# Tuning an antibody against ribosomal protein uL22

The surface this antibody covers is a largely helical patch where exposed hydrophobic side chains sit beside a lysine- and arginine-rich rim. It belongs to large ribosomal subunit protein uL22 from Bacteria division TA06. Every structure and binding outcome here is computed, not measured.

Target: MEARAVSRFVRVSPRKARAVVDLIRGKDVSEALTVLKFLRRRAGKFVEKVVKSAASNAIDIAGKNKLDMDRLYIKEARVDEGARMKRFRPRAYGRASMIRHRTSHITVVVEEKKA

Starting antibody Fv: VH: EVQLVESGAEVKKPGASVKVSCKASGYTDTTYLIHWVRQAPGQRLEWMGWILFNDGTTKYSQKFQDRVTITRDTSASTAYMELSSLRSEDTAIYYCARMDGFDEDNIGQYGDTGLEYWGQGTLVTVSS VL: QSALTQPASVSGSPGQSITISCTGTSSDVGRLEYVSWFQQHPGKAPKLMLYDVSKRASGVSSRFSGSKSGNTASLTISGLQAEDEADYYCSSRLKGLREVFGGGTKLTVL

Modelled complex:
Amino acid sequence: MEARAVSRFVRVSPRKARAVVDLIRGKDVSEALTVLKFLRRRAGKFVEKVVKSAASNAIDIAGKNKLDMDRLYIKEARVDEGARMKRFRPRAYGRASMIRHRTSHITVVVEEKKA
Amino acid sequence: EVQLVESGAEVKKPGASVKVSCKASGYTDTTYLIHWVRQAPGQRLEWMGWILFNDGTTKYSQKFQDRVTITRDTSASTAYMELSSLRSEDTAIYYCARMDGFDEDNIGQYGDTGLEYWGQGTLVTVSS
Amino acid sequence: QSALTQPASVSGSPGQSITISCTGTSSDVGRLEYVSWFQQHPGKAPKLMLYDVSKRASGVSSRFSGSKSGNTASLTISGLQAEDEADYYCSSRLKGLREVFGGGTKLTVL
């Protein structure tokens, strides 16, 4: 059985988010959550939430059989580039310049291991 | 910089419990694990478990899980390892060791951290 | 139980190179993920020398190098010096950030 979660327009650059998802791809969910808790930066927190959501969705689908989180692994984890958010930043002498903030779409798919 | 100072040597009788402390100094406002590792005389290093200092999550070796409890006091920057139902085979030096958390700005394809900081060791002697 | 096998002892003369092996067994440590090496002098705590197979810990001499092939990791010490005489342990990182240590290798400098 398989379940997914997606978090869209997350305020983290795709490069940073991809470093995190590459670290956890293929791991058991409990292992991935342990590793994500051990990260020091904000990108880990965003990915952790998506992993938790995917695992929760799998447990909800399984229902009466009490699917154990230890029976789930990260089948797919990817980051797609979201819309860039434009912001104006004040500069010296009354000028302003435009900067762009990257956003990310984080997708995690979990699947039950065959034992 | 980062230093780990353990509590002093202890002598215990069989059946008793021991609680060893590990106080961290230096920069402690980051994510890290405190591992507990013991070494009996003439024997190898033996991993006992760890605590994620930030939230208190623990993992234990299956060998010790029924007798070991690892805790921490965040206000004192101190981790504790308690081993119960002591036997003579538990005579060993007990080390704490710190592993700093991954920095995702620097992890690239792989994690990049190790057990860099070690306490001086606490000798626990179990004898009647 | 330990699943990492090291030779009990190795020896070398000053100036020579020596290699200490660390072999993982079966599926639980067969990949040798995040292998570390520790030096331990008598009466002292272990000191991290290498981590992630080949990365040197801060302040560790470039005489210490590491590699991995298949199920075997290796620590190589070149330009052997008297102070290198110590016990050496490998470790591997298991699932859940658990650790397993090898049995240790006593290095004698003759």

Residues are numbered sequentially along each chain, not by an antibody scheme. Each mutant is built from, and compared with, the template: the best design so far.

## 1. Light-chain L94G/G96N

Q: In CDR-L3, L94 has no steady target contact, while the G96 backbone hydrogen-bonds to target E31. How does L94G/G96N compare with the template?

A: It probably outperforms it, and becomes the new template. N96 keeps the bond and also packs against E31, while G94 stays out of contact. The extra packing may help, but neither substitution is tested alone.

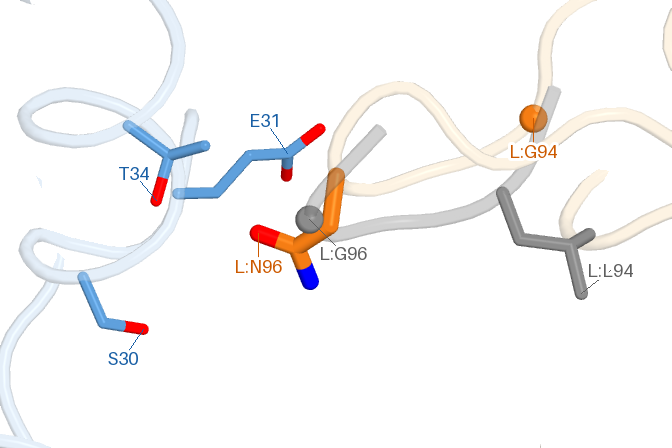
Light-chain L94G/G96N near target S30, E31 and T34, with old side chains gray, new ones orange and target residues blue. Only one of the repeated predictions is pictured each time, with dashes for its possible hydrogen bonds; the description keeps to bonds found in a majority of the models.

## 2. Heavy-chain L33E/Y110N

Q: L33 in CDR-H1 rests on target F38, and Y110 in CDR-H3 on target L23. Does L33E/Y110N gain or lose affinity?

A: It loses a great deal of predicted affinity, and no reliable binding pose emerges. Both substitutions put polar groups against hydrophobic residues, so either could be responsible.

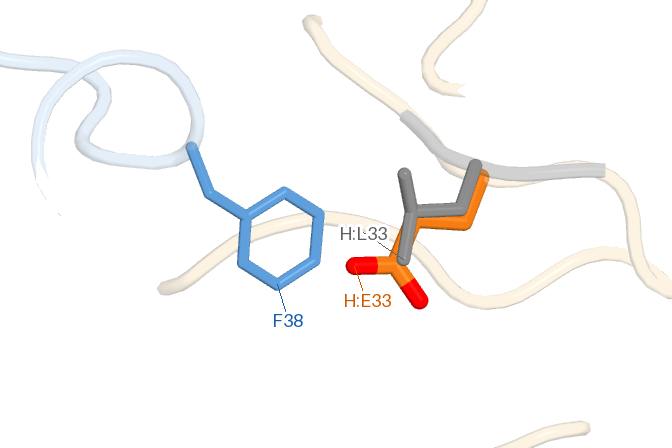
Heavy-chain L33E beside target F38, overlaid on the template's pose.

## 3. Heavy-chain T57R/F102Y

Q: T57 in CDR-H2 hydrogen-bonds to target K37. F102 in CDR-H3 packs against target F38 and L39, and forms backbone hydrogen bonds with F38 and R40. What does T57R/F102Y do to engagement?

A: Engagement is probably far weaker, and the model cannot place the antibody confidently. Arginine may be repelled by K37, though this pair cannot separate that from any effect of the tyrosine.

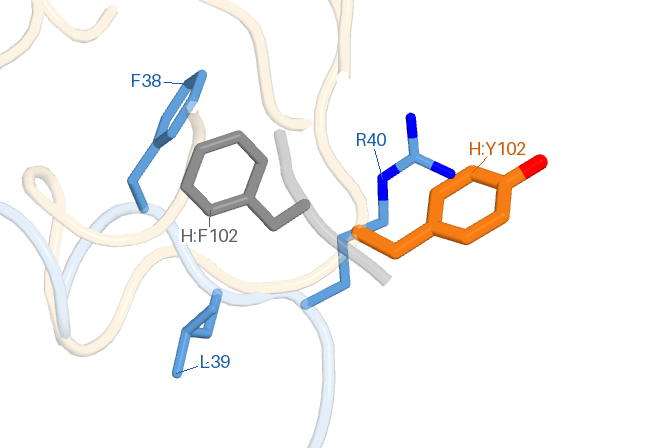
Heavy-chain F102Y with target F38, L39 and R40, overlaid on the template's pose.

## 4. Heavy-chain L33E/D105E

Q: L33 touches target F38, and D105 in CDR-H3 forms a salt bridge with target K16. How does L33E/D105E fare?

A: It probably underperforms badly, with no dependable pose. D105E preserves charge, and L33E has now appeared in both this mutant and mutant 2. That casts suspicion on a carboxylate beside F38 without proving the case.

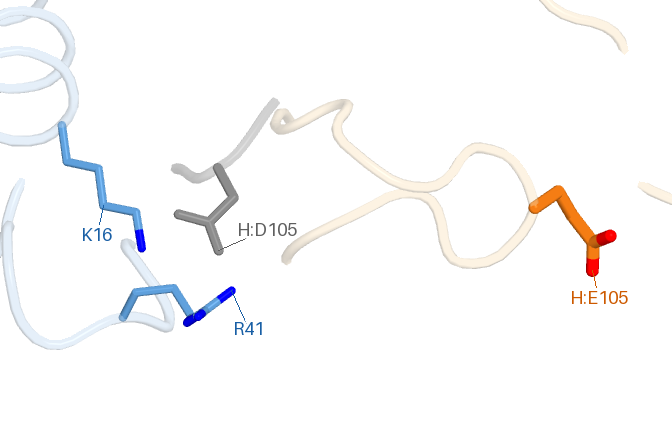
Heavy-chain D105E near target K16 and R41, overlaid on the template's pose.

## 5. Light-chain L97G

Q: L97 in CDR-L3 lies against target F38. Does affinity rise or fall with L97G?

A: Predicted affinity falls sharply, and the binding pose becomes uncertain. Glycine removes a hydrophobic side chain that likely fits closely against F38, and may loosen the loop too.

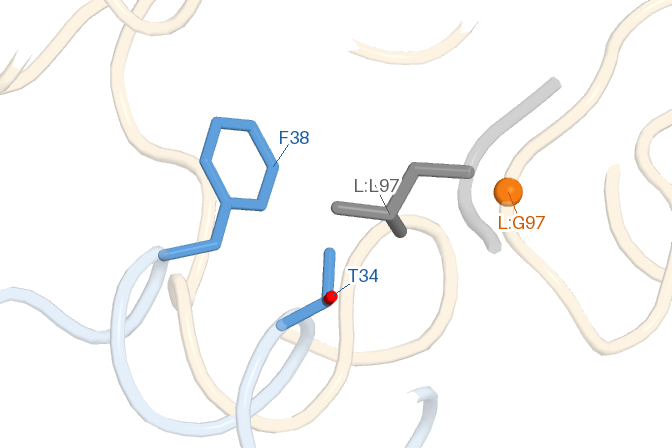
Light-chain L97G near target T34 and F38, overlaid on the template's pose.

## 6. Heavy-chain F102M

Q: F102 packs against target F38 and L39 while its backbone pairs with F38 and R40. What follows from F102M?

A: Probably stronger engagement, so this becomes the template. M102 keeps the same contacts. Elsewhere, heavy-chain T31 gains packing with target R40, while heavy-chain D100 loses its salt bridge to R40 and E104 its hydrogen bond to the target A43 backbone. Flexible methionine may settle in more easily, but the contacts do not clearly explain the gain.

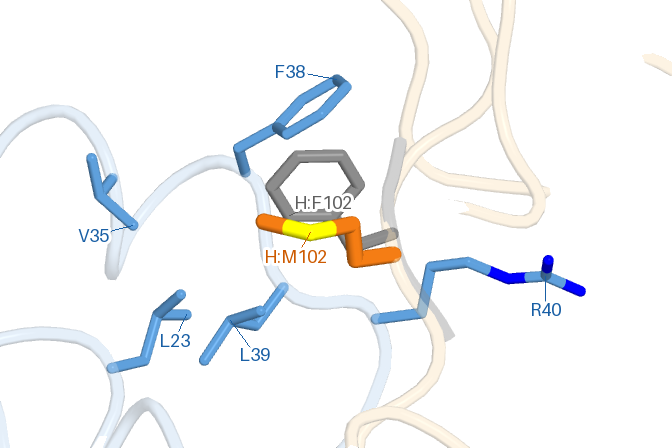
Heavy-chain F102M among target L23, V35, F38, L39 and R40.

## 7. Light-chain N96Y

Q: N96 touches target E31 and hydrogen-bonds to it through the backbone. How does N96Y measure up?

A: It probably matches the template, which stays. Y96 keeps those contacts and adds packing and a hydrogen bond with target S30. Target R40 trades packing with heavy-chain T31 for D103. More contacts need not mean a better design.

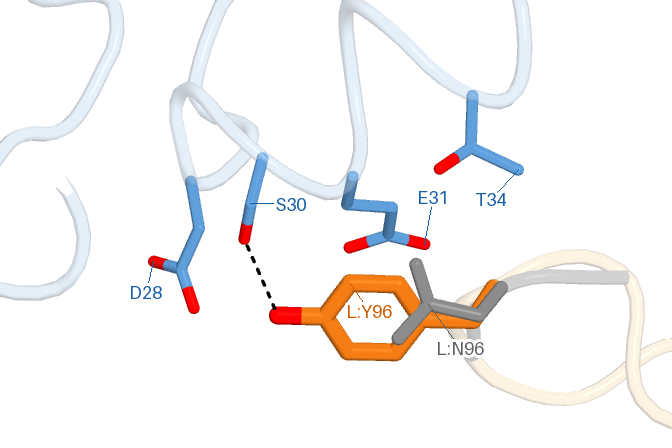
Light-chain N96Y near target D28, S30, E31 and T34.

## 8. Heavy-chain T31D/D100E

Q: T31 in CDR-H1 packs against target F38 and R40, while D100 in CDR-H3 only grazes F38. Does T31D/D100E gain or lose affinity?

A: The predicted loss is large, and no convincing pose is found. An acid might seem to suit R40, but a new or longer acidic side chain could be costly so close to F38.

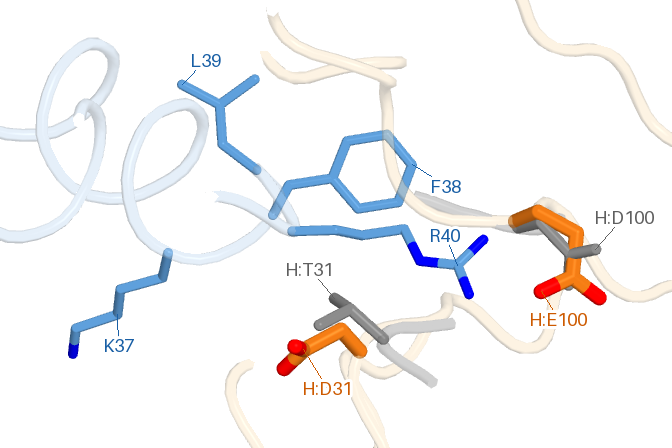
Heavy-chain T31D/D100E near target K37, F38, L39 and R40.

## 9. Heavy-chain I107L

Q: I107 in CDR-H3 sits against target A19. How does I107L affect engagement?

A: It is probably weaker. L107 has no steady target contact, heavy-chain E104 loses its packing with target V20 and L39, and heavy-chain R98 comes near the like-charged target R40. Despite some new contacts at R40, isoleucine's branching seems to position this loop better.

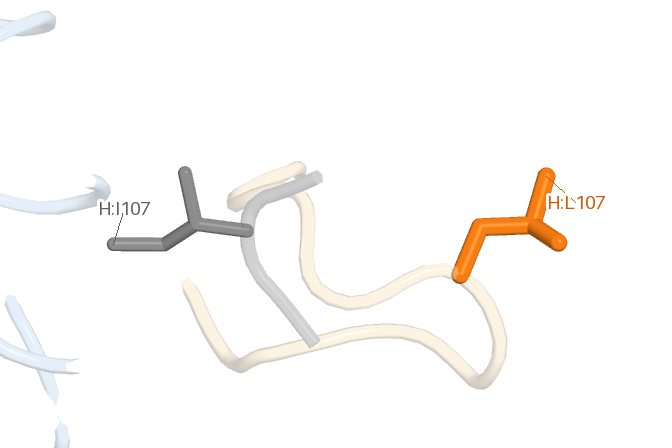
Heavy-chain I107L, with the old binder overlaid on the new pose and no target residue close enough to draw.

## 10. Heavy-chain L52F

Q: L52 in CDR-H2 packs along target K37. Where does L52F stand against the template?

A: Probably far below it. F52 still touches K37, and heavy-chain D29 even gains a salt bridge to target R40. The ring may be too bulky, but the contacts leave the drop unexplained.

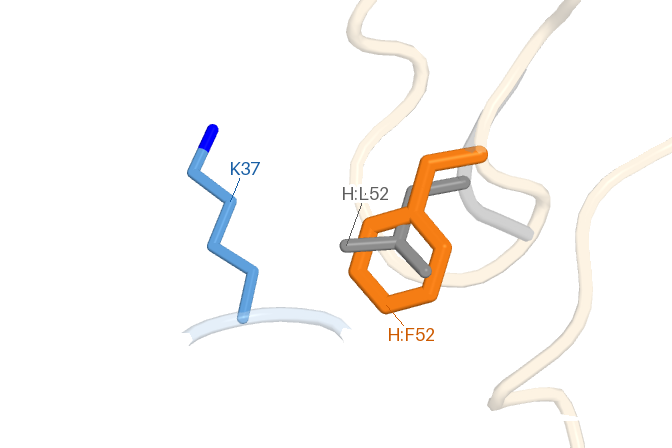
Heavy-chain L52F beside target K37.

## 11. Heavy-chain K59H/M102Y

Q: K59 in CDR-H2 brushes target T34. M102 packs against target F38 and L39, with backbone bonds to F38 and R40. Does K59H/M102Y shift affinity?

A: Predicted affinity is about unchanged, and the template stays. H59 remains marginal, while Y102 keeps methionine's contacts and also reaches target L23. Tyrosine is tolerated in this setting, which makes T57R the likelier problem in mutant 3.

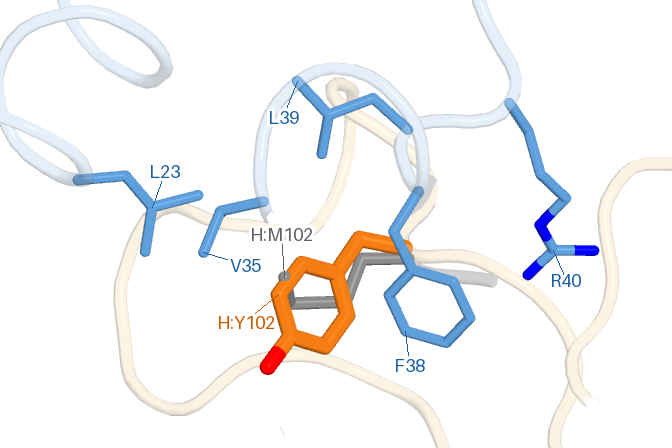
Heavy-chain M102Y among target L23, V35, F38, L39 and R40.

## 12. Heavy-chain D103N

Q: D103 in CDR-H3 packs against target R41 and forms a salt bridge with it. What is the consequence of D103N?

A: Probably weaker engagement. N103 only skims target R40 and R41. Heavy-chain M102 loses its backbone bond to target F38, although heavy-chain Y110 gains packing with target L23 and V35. Asparagine is similar in size but neutral, so the charge likely helps anchor the loop.

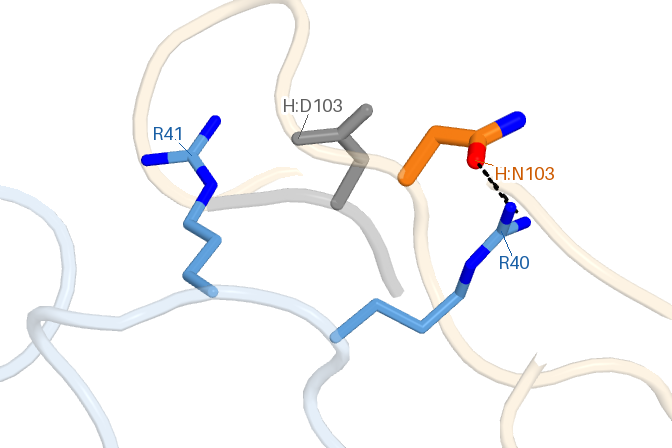
Heavy-chain D103N near target R40 and R41.

## 13. Light-chain L97F

Q: L97 now contacts target V35 and F38. How does L97F compare?

A: It probably underperforms by a wide margin. F97 keeps both contacts and adds target T34. However, heavy-chain G101 loses its backbone bond to target R40, and heavy-chain E104 its packing with target V20 and L39, even as new salt bridges form to R40. The larger ring may nudge CDR-H3 out of place.

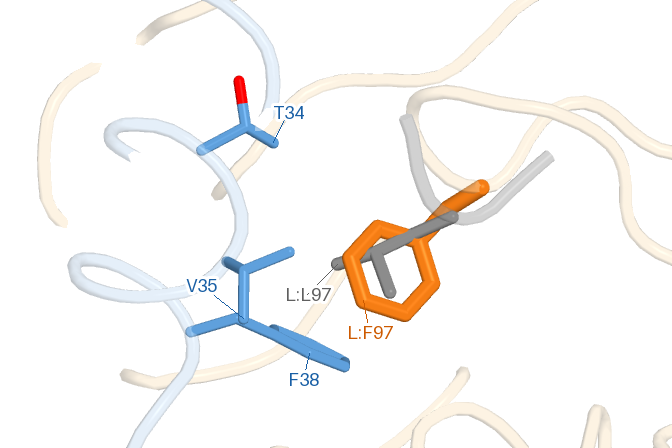
Light-chain L97F against target T34, V35 and F38.

## 14. Heavy-chain L33Y/T113S

Q: L33 packs against target F38, which T113 in CDR-H3 scarcely reaches. Does L33Y/T113S gain or lose affinity?

A: It is predicted to lose heavily, with no trustworthy pose. Tyrosine may crowd a space suited to leucine, although T113S could contribute.

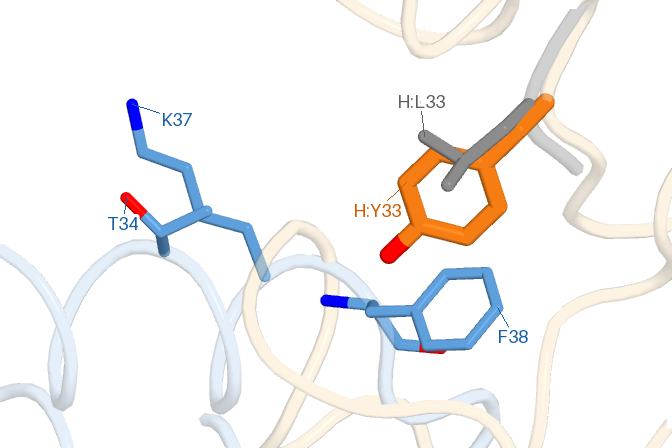
Heavy-chain L33Y near target T34, K37 and F38, overlaid on the template's pose.

## 15. Heavy-chain M99Q with light-chain N96Y

Q: M99 in CDR-H3 touches target F38, and N96 packs against and hydrogen-bonds to target E31. What does M99Q/N96Y do to engagement?

A: It probably strengthens it, and both substitutions enter the template. Q99 still packs against F38, Y96 keeps the E31 contacts and adds target S30, and heavy-chain D105 gains packing with target R41. N96Y alone made little difference on the same template, pointing to M99Q or the combination. Why glutamine would help is unclear.

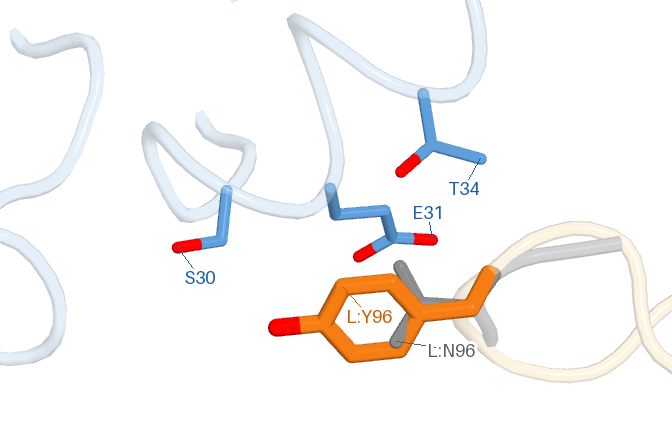
Light-chain N96Y near target S30, E31 and T34.

## 16. Heavy-chain D100P

Q: D100 lightly touches target F38 and R40. How does D100P perform?

A: Probably on par with the template, so it is not kept. P100 just grazes F38, and heavy-chain D29 picks up a salt bridge to R40. The acid at position 100 appears dispensable.

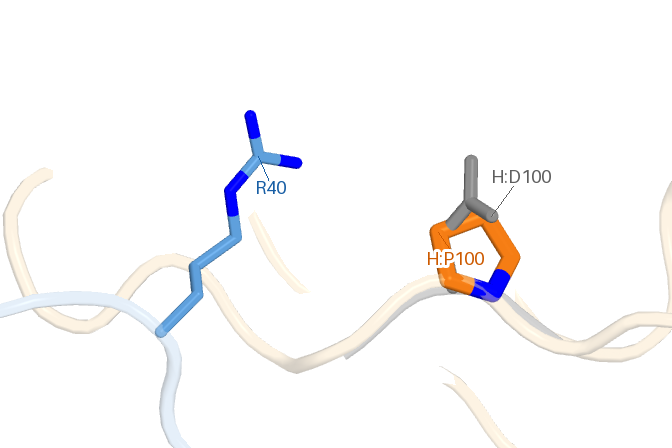
Heavy-chain D100P near target R40.

## 17. Light-chain Y96N/L97I

Q: Y96 packs against target S30 and E31, with a backbone bond to E31, while L97 covers target T34, V35 and F38. Does Y96N/L97I gain or lose affinity?

A: It loses predicted affinity. N96 gives up S30 and I97 gives up T34, with the other contacts retained. Asparagine and tyrosine were comparable in mutant 7, so isoleucine's shape is the likelier cause, though it is not isolated.

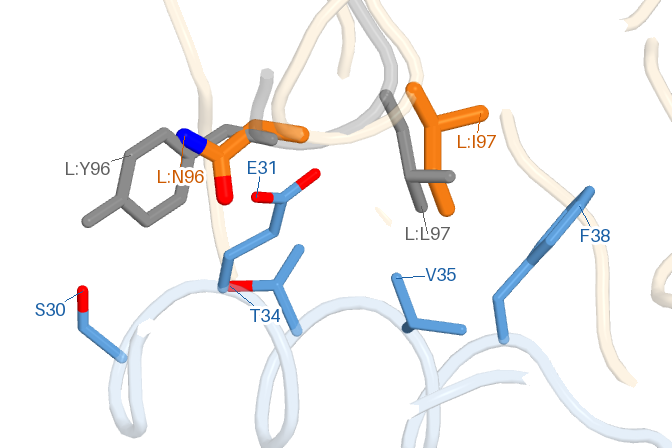
Light-chain Y96N/L97I near target S30, E31, T34, V35 and F38.

## The best design

Mutant 15 is the overall best. It carries heavy-chain M99Q/F102M and light-chain L94G/G96Y, has a confidently modelled interface, and is predicted to bind far better than the start.

Final sequence: VH: EVQLVESGAEVKKPGASVKVSCKASGYTDTTYLIHWVRQAPGQRLEWMGWILFNDGTTKYSQKFQDRVTITRDTSASTAYMELSSLRSEDTAIYYCARQDGMDEDNIGQYGDTGLEYWGQGTLVTVSS VL: QSALTQPASVSGSPGQSITISCTGTSSDVGRLEYVSWFQQHPGKAPKLMLYDVSKRASGVSSRFSGSKSGNTASLTISGLQAEDEADYYCSSRGKYLREVFGGGTKLTVL

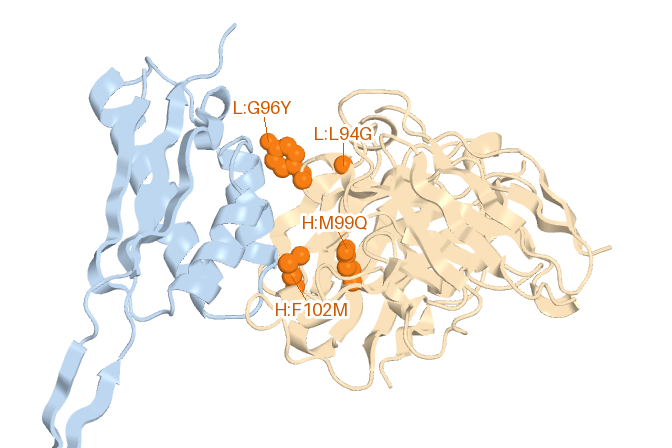
The final complex, with the target pale blue, the binder pale orange and side chains that differ from the start as orange spheres.

## What this target wants

The predictions favor a close, uncharged fit around target F38, supplied by heavy-chain T31, L33, Q99 and M102 and light-chain L97. Leucine is the preferred residue at light-chain 97 and heavy-chain 52, and probably at heavy-chain 33. Heavy-chain 102 accepts a large side chain, with methionine favored over phenylalanine, while its backbone pairs with the target's. Heavy-chain 107 prefers isoleucine to leucine.

Along the basic rim, the models favor heavy-chain acids: D55 at target K37, D103 at R40 and R41, and D105 at K16 and R41, with E104 bonding to the target backbone. Light-chain 96 reaches target E31 and accepts asparagine or tyrosine.

The predictions argue against shrinking or enlarging light-chain L97, placing a ring at heavy-chain 52, or neutralizing heavy-chain D103. On the weaker evidence of paired substitutions, they also discourage new acids beside target F38 and a positive charge beside target K37.